The starting design was an antibody Fv modelled against the sulfurtransferase TusA from Desulfobulbales. Its heavy chain (HC) ran along a target strand, while its light chain (LC) met the end of a helix. All structures and binding outcomes here were computed predictions, untested by experiment.

Target: MTDKPHIIMDLRNFVSWVALLKITQVFDAMAVSDVLEIRGADPDTKQDLFKILPASAYEVLTVDDQEGAGGSFQVRIQKRT

Starting design: VH: EVQLLESGGRLVQPGGSLTLSCAASGFTFSSYGMSWLRQAPGKGLEWVSGISNDSVVIYYAASVKGRFTISRDNSKNTLYLQMNSLTADDTAVYYCAKAYQASFLFALFDYWGQGTLVTVSS VL: DIQMTQSPSTLSASVGDRVNITCRASQSINSNLAWYQQKPGKAPKFLMYKTSTLHTGVPSRFSGSGSGTEFTLTISSLQPDDFATYYCQHDYTLSITFGQGTKVEIK

The two are predicted to dock like this:
Amino acid sequence: MTDKPHIIMDLRNFVSWVALLKITQVFDAMAVSDVLEIRGADPDTKQDLFKILPASAYEVLTVDDQEGAGGSFQVRIQKRT
Amino acid sequence: EVQLLESGGRLVQPGGSLTLSCAASGFTFSSYGMSWLRQAPGKGLEWVSGISNDSVVIYYAASVKGRFTISRDNSKNTLYLQMNSLTADDTAVYYCAKAYQASFLFALFDYWGQGTLVTVSS
Amino acid sequence: DIQMTQSPSTLSASVGDRVNITCRASQSINSNLAWYQQKPGKAPKFLMYKTSTLHTGVPSRFSGSGSGTEFTLTISSLQPDDFATYYCQHDYTLSITFGQGTKVEIK
């Protein structure tokens, strides 16, 4: 059972590097304990988002893949520091 | 000049639902983030929810997450707030507010509407 | 969330008085502090941001100071138009909070 998202980012229309820049900007502005839900369609973004954030700064709550039409994903992370 | 006009506030029963609208004019709506704020009678200001200019970033106060949904239609210059599972604690004047600067992230509010009253009472 | 606590809650003053309103944050917000003015029945009006930067059109009798956790709004010589409730707001994180307000009343 996961907390409902506090902040939602819909990045399904963005290429990888633009999406990653936006994720970093939002993450830096989050308060500790905030939950960020990221909705995307780009597999490079899904693969790389965990590489661009300091590993000790967040906890992964959920990772959900929608392999159907559109090929989307949903990730929830919680800011720890 | 910049004008924001909220509408849709009315009396609803606990557990009920309501959609608020905010009509914007006098600025390039699609360049600015928008927020809903509220003020219970005789009380202070509370930020409720915000949405970026392109709807990419949406955020909610803890007190309303999971119950309220913010959205915008840039082709109609309109901001919306869908409110579900209302309780007496949601009774307030709701304000639509424009972000001060055209930016991806927003937190300062230079123009506010005059508000619309939502009353939740049985 | 960052709690913003204002003092006093109510302040009685006369035209011409120097007025100080304090805002305290529960953790450091650097200089990310804004002030708003609200008159009864009206929407809030944006006064200043970044602790001390006046918004366009705000009279120079308004000034702000502080950093970290303690901030002050000063009105150097109170005018009739200044009787209102004042709110501080941090913009340090996306989880925005306001102080509870300080009402400035005519003495």

Numbering is sequential along each chain, not by an antibody scheme. Binder residues are marked HC or LC; unmarked residues are the target's.

HC V56, HC I58 and HC Y60 formed backbone hydrogen bonds with D10, I8 and H6, respectively. In this stretch, HC V56 also touched F14, HC V57 rested against M9 and V26, and HC Y59 against I7. From CDR-H3, HC F104 and HC L105 met the helix at V26 and Q25. In CDR-L3, LC T93 lay against M30 and A31, LC L94 paired its backbone with A29, and LC S95 hydrogen-bonded to D34, which sat near the similarly charged LC D1. Each trial mutated the incumbent, the best design so far.

## Trial 1: Two isoleucines

With HC V57I/L105I, predicted binding deteriorated sharply relative to the starting design. The mutations enlarged the side chain facing M9 and V26 and moved the branch point of the one facing Q25. No reliable complex emerged, so neither could be singled out.

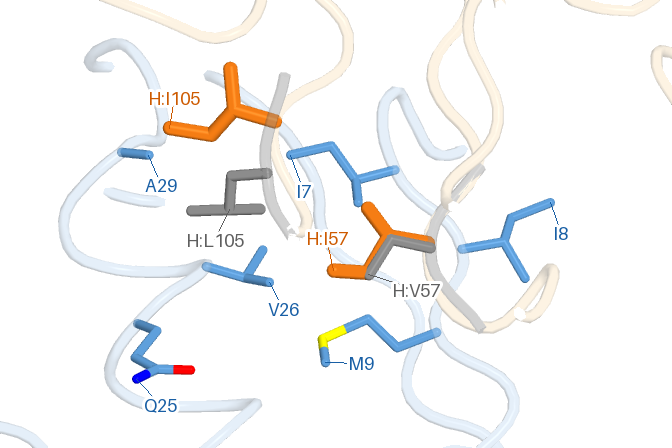
HC V57I/L105I near M9, Q25 and V26, with old side chains gray, new ones orange and target residues blue. In every panel, a dashed line is a polar contact in that particular model; a bond that most other predictions lack is treated as absent in the text.

## Trial 2: Smaller side chains

The prediction placed HC F104L with LC N30S/S95A below the incumbent. Leucine replaced the ring against V26, and alanine lacked the hydroxyl that had bonded to D34; LC N30 had no consistent contact. Either loss might have mattered, but the variant's placement was uncertain.

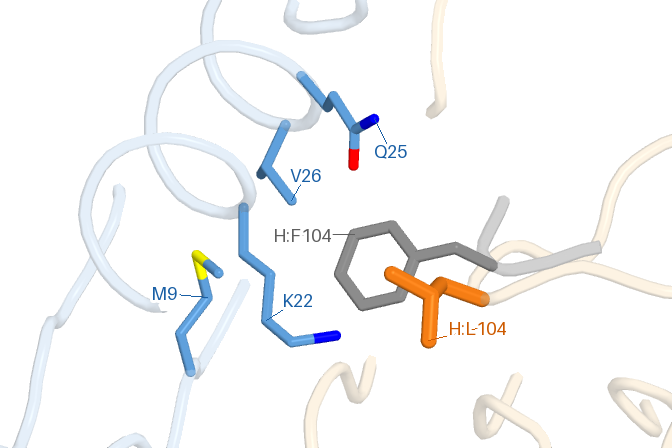
HC F104L near K22, Q25 and V26.

## Trial 3: Both CDR3 loops

For modelled binding, HC L105I with LC T93I/S95Y was very harmful. No dependable pose was found. Bulkier side chains may have fitted poorly beside M30, A31 and D34, although the reshaped residue at Q25 could also have contributed.

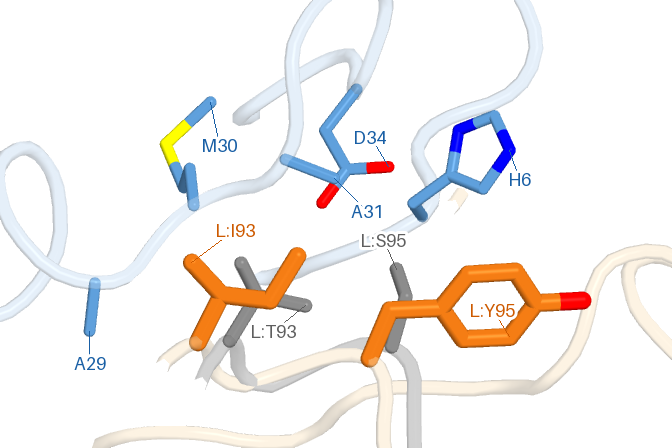
LC T93I/S95Y near M30, A31 and D34.

## Trial 4: Neighbours in CDR-L3

With LC S95R/I96V, predicted binding improved, and this variant became the incumbent. The serine's hydrogen bond to D34 gave way to a salt bridge from arginine, and LC D1 no longer lay close to that aspartate. Position LC 96 made no lasting contact before or after. Pairing a positive side chain with the target's carboxylate was therefore the likelier explanation, though the mutations were not separated.

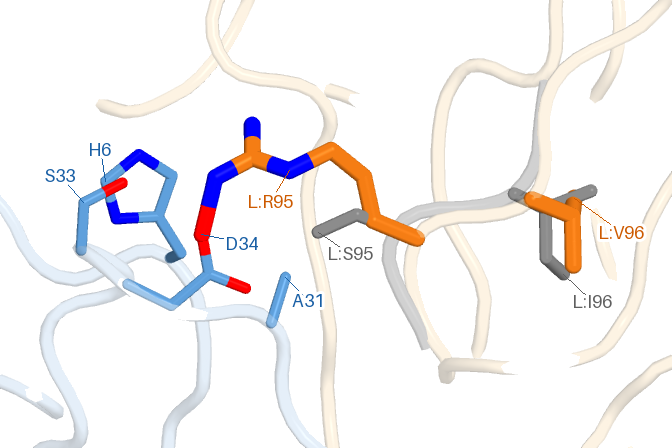
LC S95R/I96V near H6, S33 and D34.

## Trial 5: Tryptophan and leucine

Modelling put HC L105W with LC T93L far below the incumbent. HC L105 had by then only grazed V26 and A29, while LC T93 still lay against M30 and A31. Larger hydrophobic groups can fill gaps or crowd an interface; crowding was plausible here, but no trustworthy structure showed it.

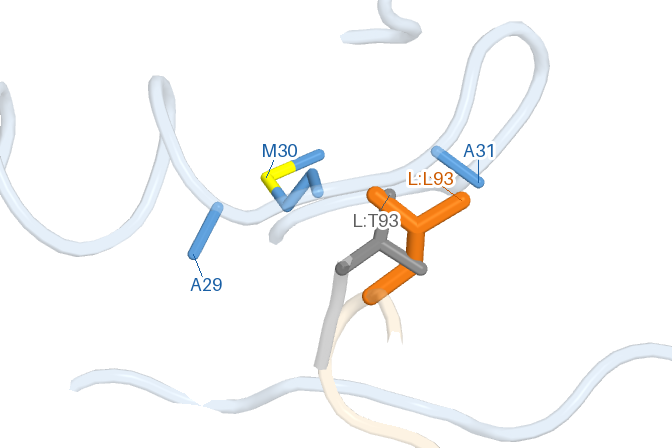
LC T93L near A29, M30 and A31.

## Trial 6: CDR-H3 and CDR-L1

For predicted binding, HC Q101E/F109M with LC S31N made little difference, and the mutations were not kept. None of these positions touched the target consistently in either form, which fitted their apparent tolerance of changes in charge and shape.

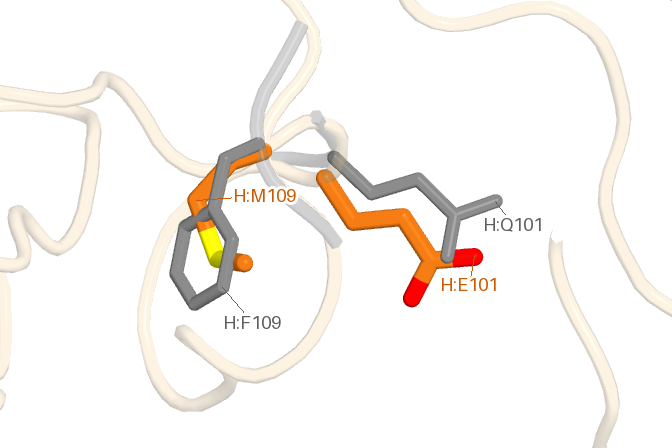
HC Q101E/F109M, with no target residue close enough to draw.

## Trial 7: Glutamates in CDR-H3

With HC Y100E/Q101E/F109M, computed binding improved, and all three mutations joined the incumbent. None contacted the target steadily, but HC F104 shifted along the helix from V26 to A29. Comparison with trial 6 pointed toward HC Y100E, without isolating it, since LC S31N was also absent. An indirect effect on loop shape was possible; the contacts did not establish the cause.

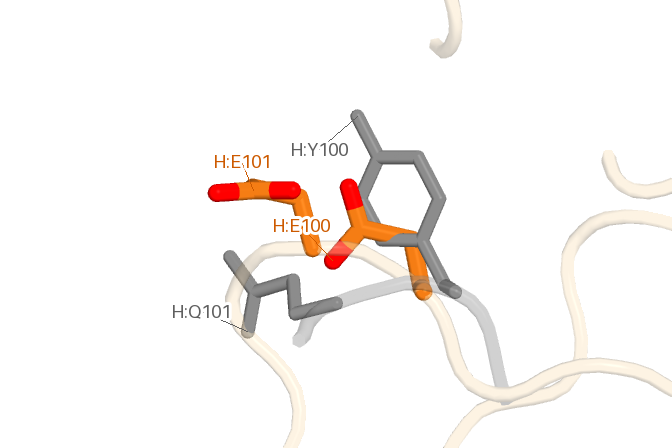
HC Y100E/Q101E, with no target residue near enough to show.

## Trial 8: CDR-H2 and CDR-L3

The prediction ranked HC Y59L with LC L94F/R95S far below the incumbent. HC Y59 had become central, touching H6, I7, M30 and D34 and hydrogen-bonding to D34 and the A31 backbone. Leucine could not supply those bonds, nor serine the salt bridge, while phenylalanine added bulk at A29. The pose was unresolved, but weakening both partners of D34 was a plausible cause.

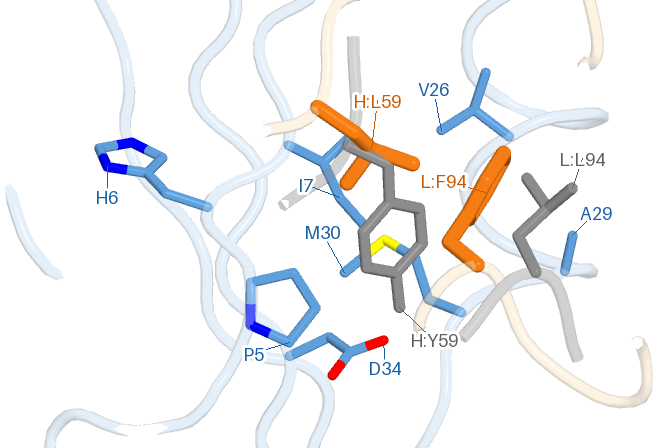
HC Y59L and LC L94F near I7, A29, M30 and D34.

## Trial 9: Glutamine, alanine and aspartate

HC V57Q/I58A with LC T93D was strongly detrimental to expected binding. Glutamine brought a polar group to hydrophobic M9 and V26, alanine favored strand geometry less than the isoleucine paired with I8, and aspartate put charge beside M30. Without a credible pose, these remained chemical inferences.

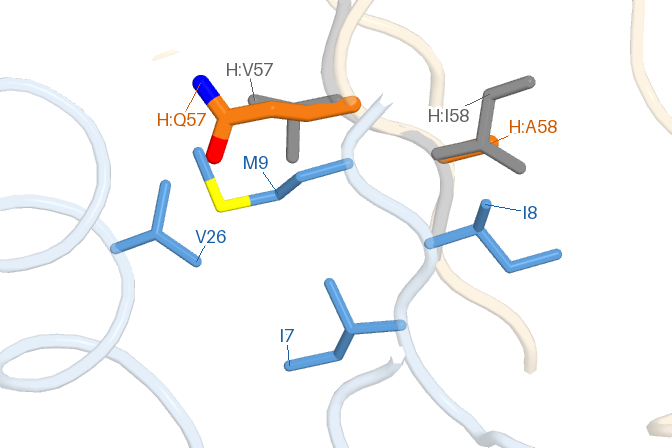
HC V57Q/I58A laid onto the earlier design's pose, near I8, M9 and V26.

## Trial 10: Two heavy-chain loops

With HC I58L/Y59R/F104L, predicted binding deteriorated. HC L58 kept the backbone bond to I8, but HC R59 retained only the I7 contact from the tyrosine's network. HC L104 met K22 instead of Q25 and A29, while HC V57 lost V26 and LC T93 lost M30. New contacts, including framework HC K65 with P5 and H6, apparently could not make up for what the aromatic rings had provided.

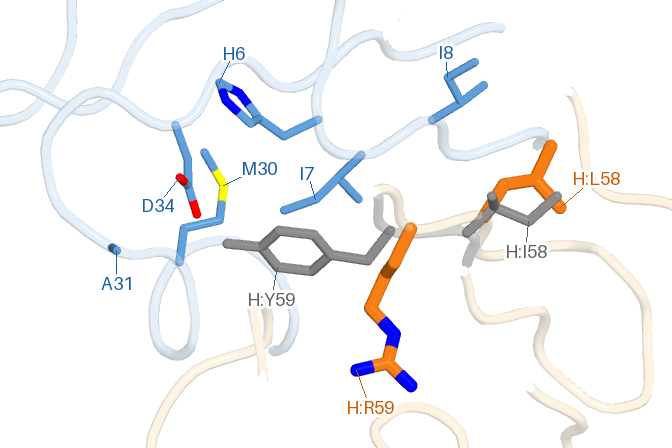
HC I58L/Y59R near I7, I8, M30 and D34.

## Trial 11: Along CDR-H2

Modelling placed HC D54L/V56L/I58M far below the incumbent. The backbone bonds survived, HC L56 reached K22 as well as F14, and HC M58 added packing against I8. HC D54 had only brushed F14 and K22, and its replacement made no stable contact. Removing an acid near lysine may have hurt, but the contacts did not explain so large a decline.

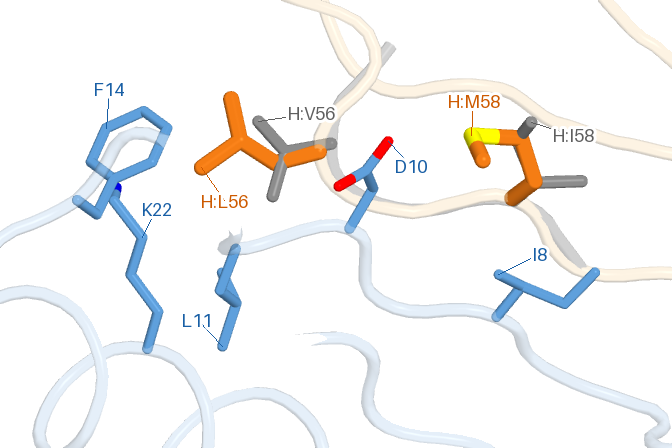
HC V56L/I58M near I8, D10, F14 and K22.

## Trial 12: Isoleucine and histidine

For computed binding, HC V57I/Y59H was harmful. HC I57 preserved the contacts with M9 and V26. HC H59 still touched H6 and I7 but lost M30, A31 and D34, hydrogen bonds included. Histidine was thus the likelier cause, its shorter side chain probably unable to reach as far as the tyrosine hydroxyl.

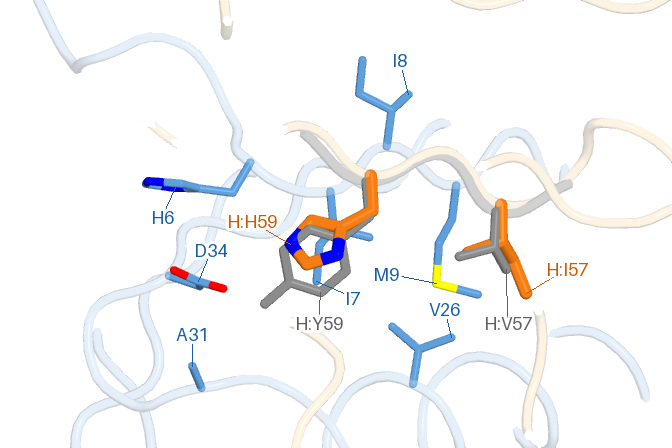
HC V57I/Y59H near H6, I7, M9 and D34.

## Trial 13: Bulk and charge

With HC V56L/I58W and LC T93D, modelled binding fell steeply. HC L56 gained K22, HC W58 lay against I8 and D10, and HC D54 formed a salt bridge with K22. However, LC D93 lacked the threonine's M30 contact, and HC Y59 lost its hydrogen bonds to A31 and D34. Disruption around the helix end seemingly outweighed the additions.

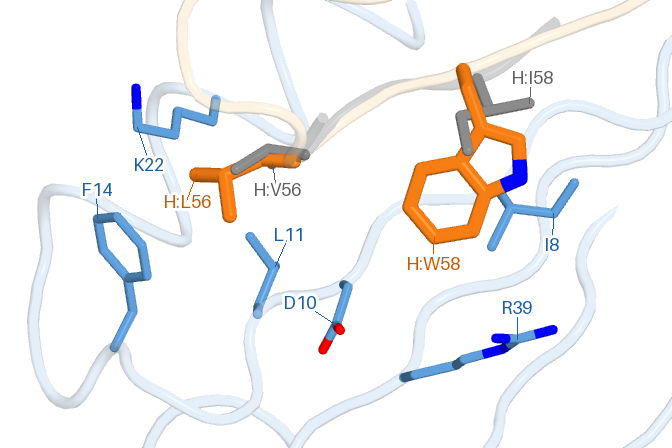
HC V56L/I58W near I8, D10, F14 and K22.

## Trial 14: Two reversions

The prediction put HC E101Q with LC R95S far below the incumbent. Position HC 101 had no regular target contact either way. Serine reduced the D34 salt bridge to a hydrogen bond, and HC Y59 lost its bond to A31. Mirroring trial 4, this strengthened the case for arginine, although an indirect contribution from the glutamate remained possible.

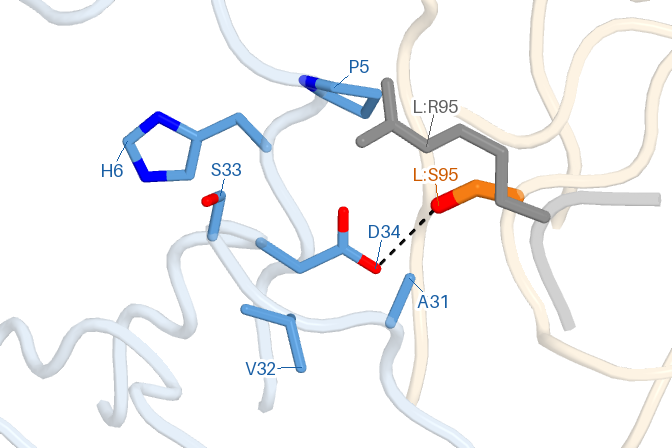
LC R95S near A31, S33 and D34.

## Trial 15: Glycine and serines

HC D54G with LC N30S/R95S was very damaging to predicted binding, and no convincing arrangement emerged. HC D54 had been peripheral and LC N30 without a steady partner, so removing the charge facing D34 was the leading explanation. Glycine might also have loosened CDR-H2.

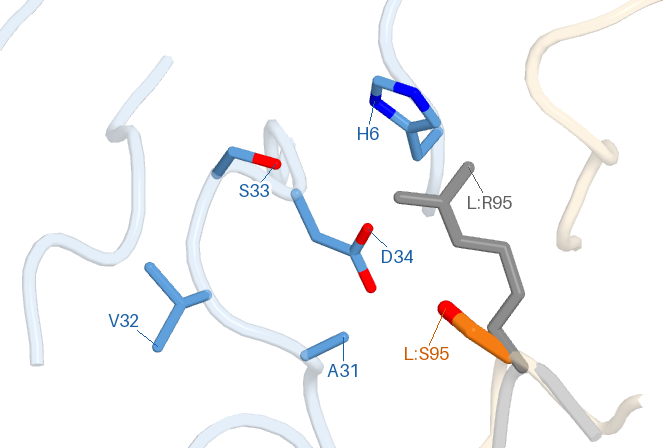
LC R95S near H6, A31 and D34.

## Trial 16: Isoleucine and methionine

With HC V56I and LC T93M, expected binding deteriorated greatly. HC I56 kept D10 and F14 and added K22, but LC M93 held only A31, and HC Y59 lost its bonds to A31 and D34. The resemblance to trial 13 suggested that the small threonine helped seat the tyrosine, though both trials also enlarged HC V56.

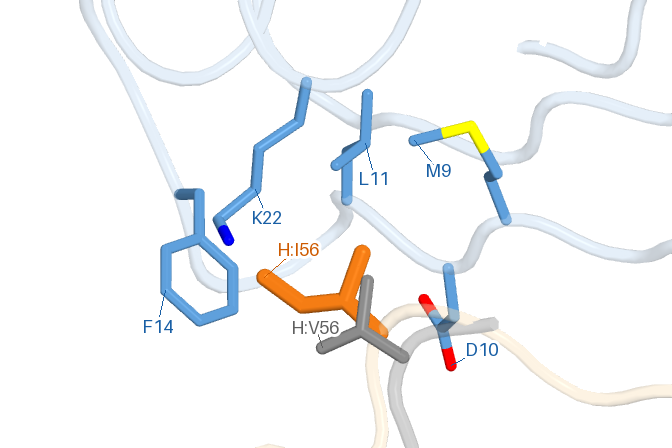
HC V56I near D10, F14 and K22.

## Trial 17: Isoleucine and proline

Modelling ranked HC V57I with LC R95P far below the incumbent. Proline could not form the D34 salt bridge and may have distorted the backbone beside LC L94. The complex was too uncertain to inspect, but HC I57 had kept its packing in trial 12, making proline the stronger suspect.

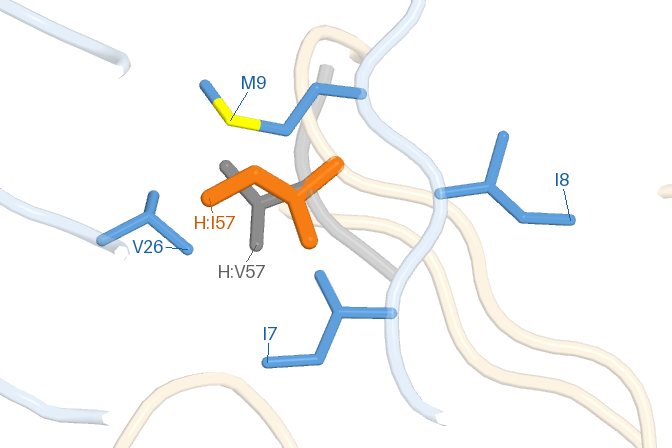
HC V57I near I7, M9 and V26.

## Trial 18: Valine, tyrosine and methionine

For predicted binding, HC D54V/V56Y with LC T93M was severely harmful. The mutations removed the acid near K22, placed a large ring by F14 and lengthened the side chain at M30 and A31. No reliable pose distinguished their effects.

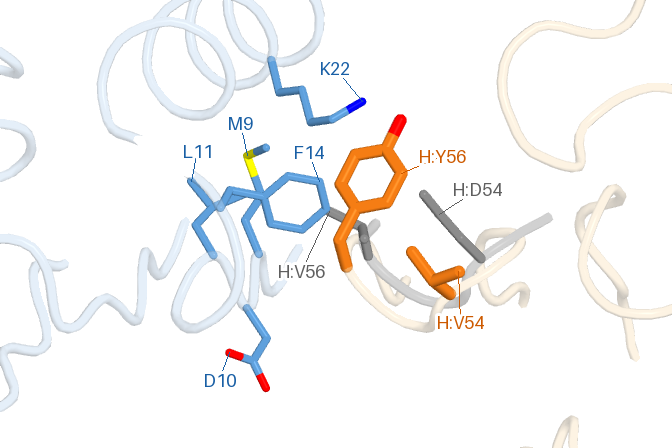
HC D54V/V56Y near D10, F14 and K22.

## The resulting design

The best design came from trial 7, carrying HC Y100E/Q101E/F109M and LC S95R/I96V. Its predicted binding was far better than the starting design's, and its interface was modelled with confidence.

Final design: VH: EVQLLESGGRLVQPGGSLTLSCAASGFTFSSYGMSWLRQAPGKGLEWVSGISNDSVVIYYAASVKGRFTISRDNSKNTLYLQMNSLTADDTAVYYCAKAEEASFLFALMDYWGQGTLVTVSS VL: DIQMTQSPSTLSASVGDRVNITCRASQSINSNLAWYQQKPGKAPKFLMYKTSTLHTGVPSRFSGSGSGTEFTLTISSLQPDDFATYYCQHDYTLRVTFGQGTKVEIK

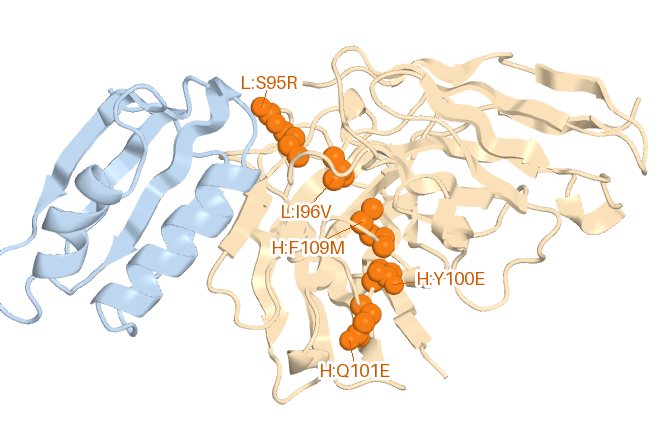
The whole final complex, with the target pale blue, the binder pale orange and side chains that differ from the start as orange spheres.

The predictions favored a binder that paired the backbone of HC V56, HC I58 and HC Y60 with D10, I8 and H6, and that of LC L94 with A29. Around D34, they favored arginine at LC 95 for its charge and tyrosine at HC 59 for its ring and hydroxyl. Compact valines at HC 56 and HC 57 suited F14, M9 and V26, threonine at LC 93 suited M30 and A31, and phenylalanine at HC 104 lay along the helix. The glutamate-bearing CDR-H3 was favored as a set, for unclear reasons.

The changes to avoid, all tested only in combination, were replacing LC R95, HC Y59 or LC T93 and enlarging HC V56. Extra packing along the strand never improved predicted binding, whereas the favored design kept the network around M30, A31 and D34 intact.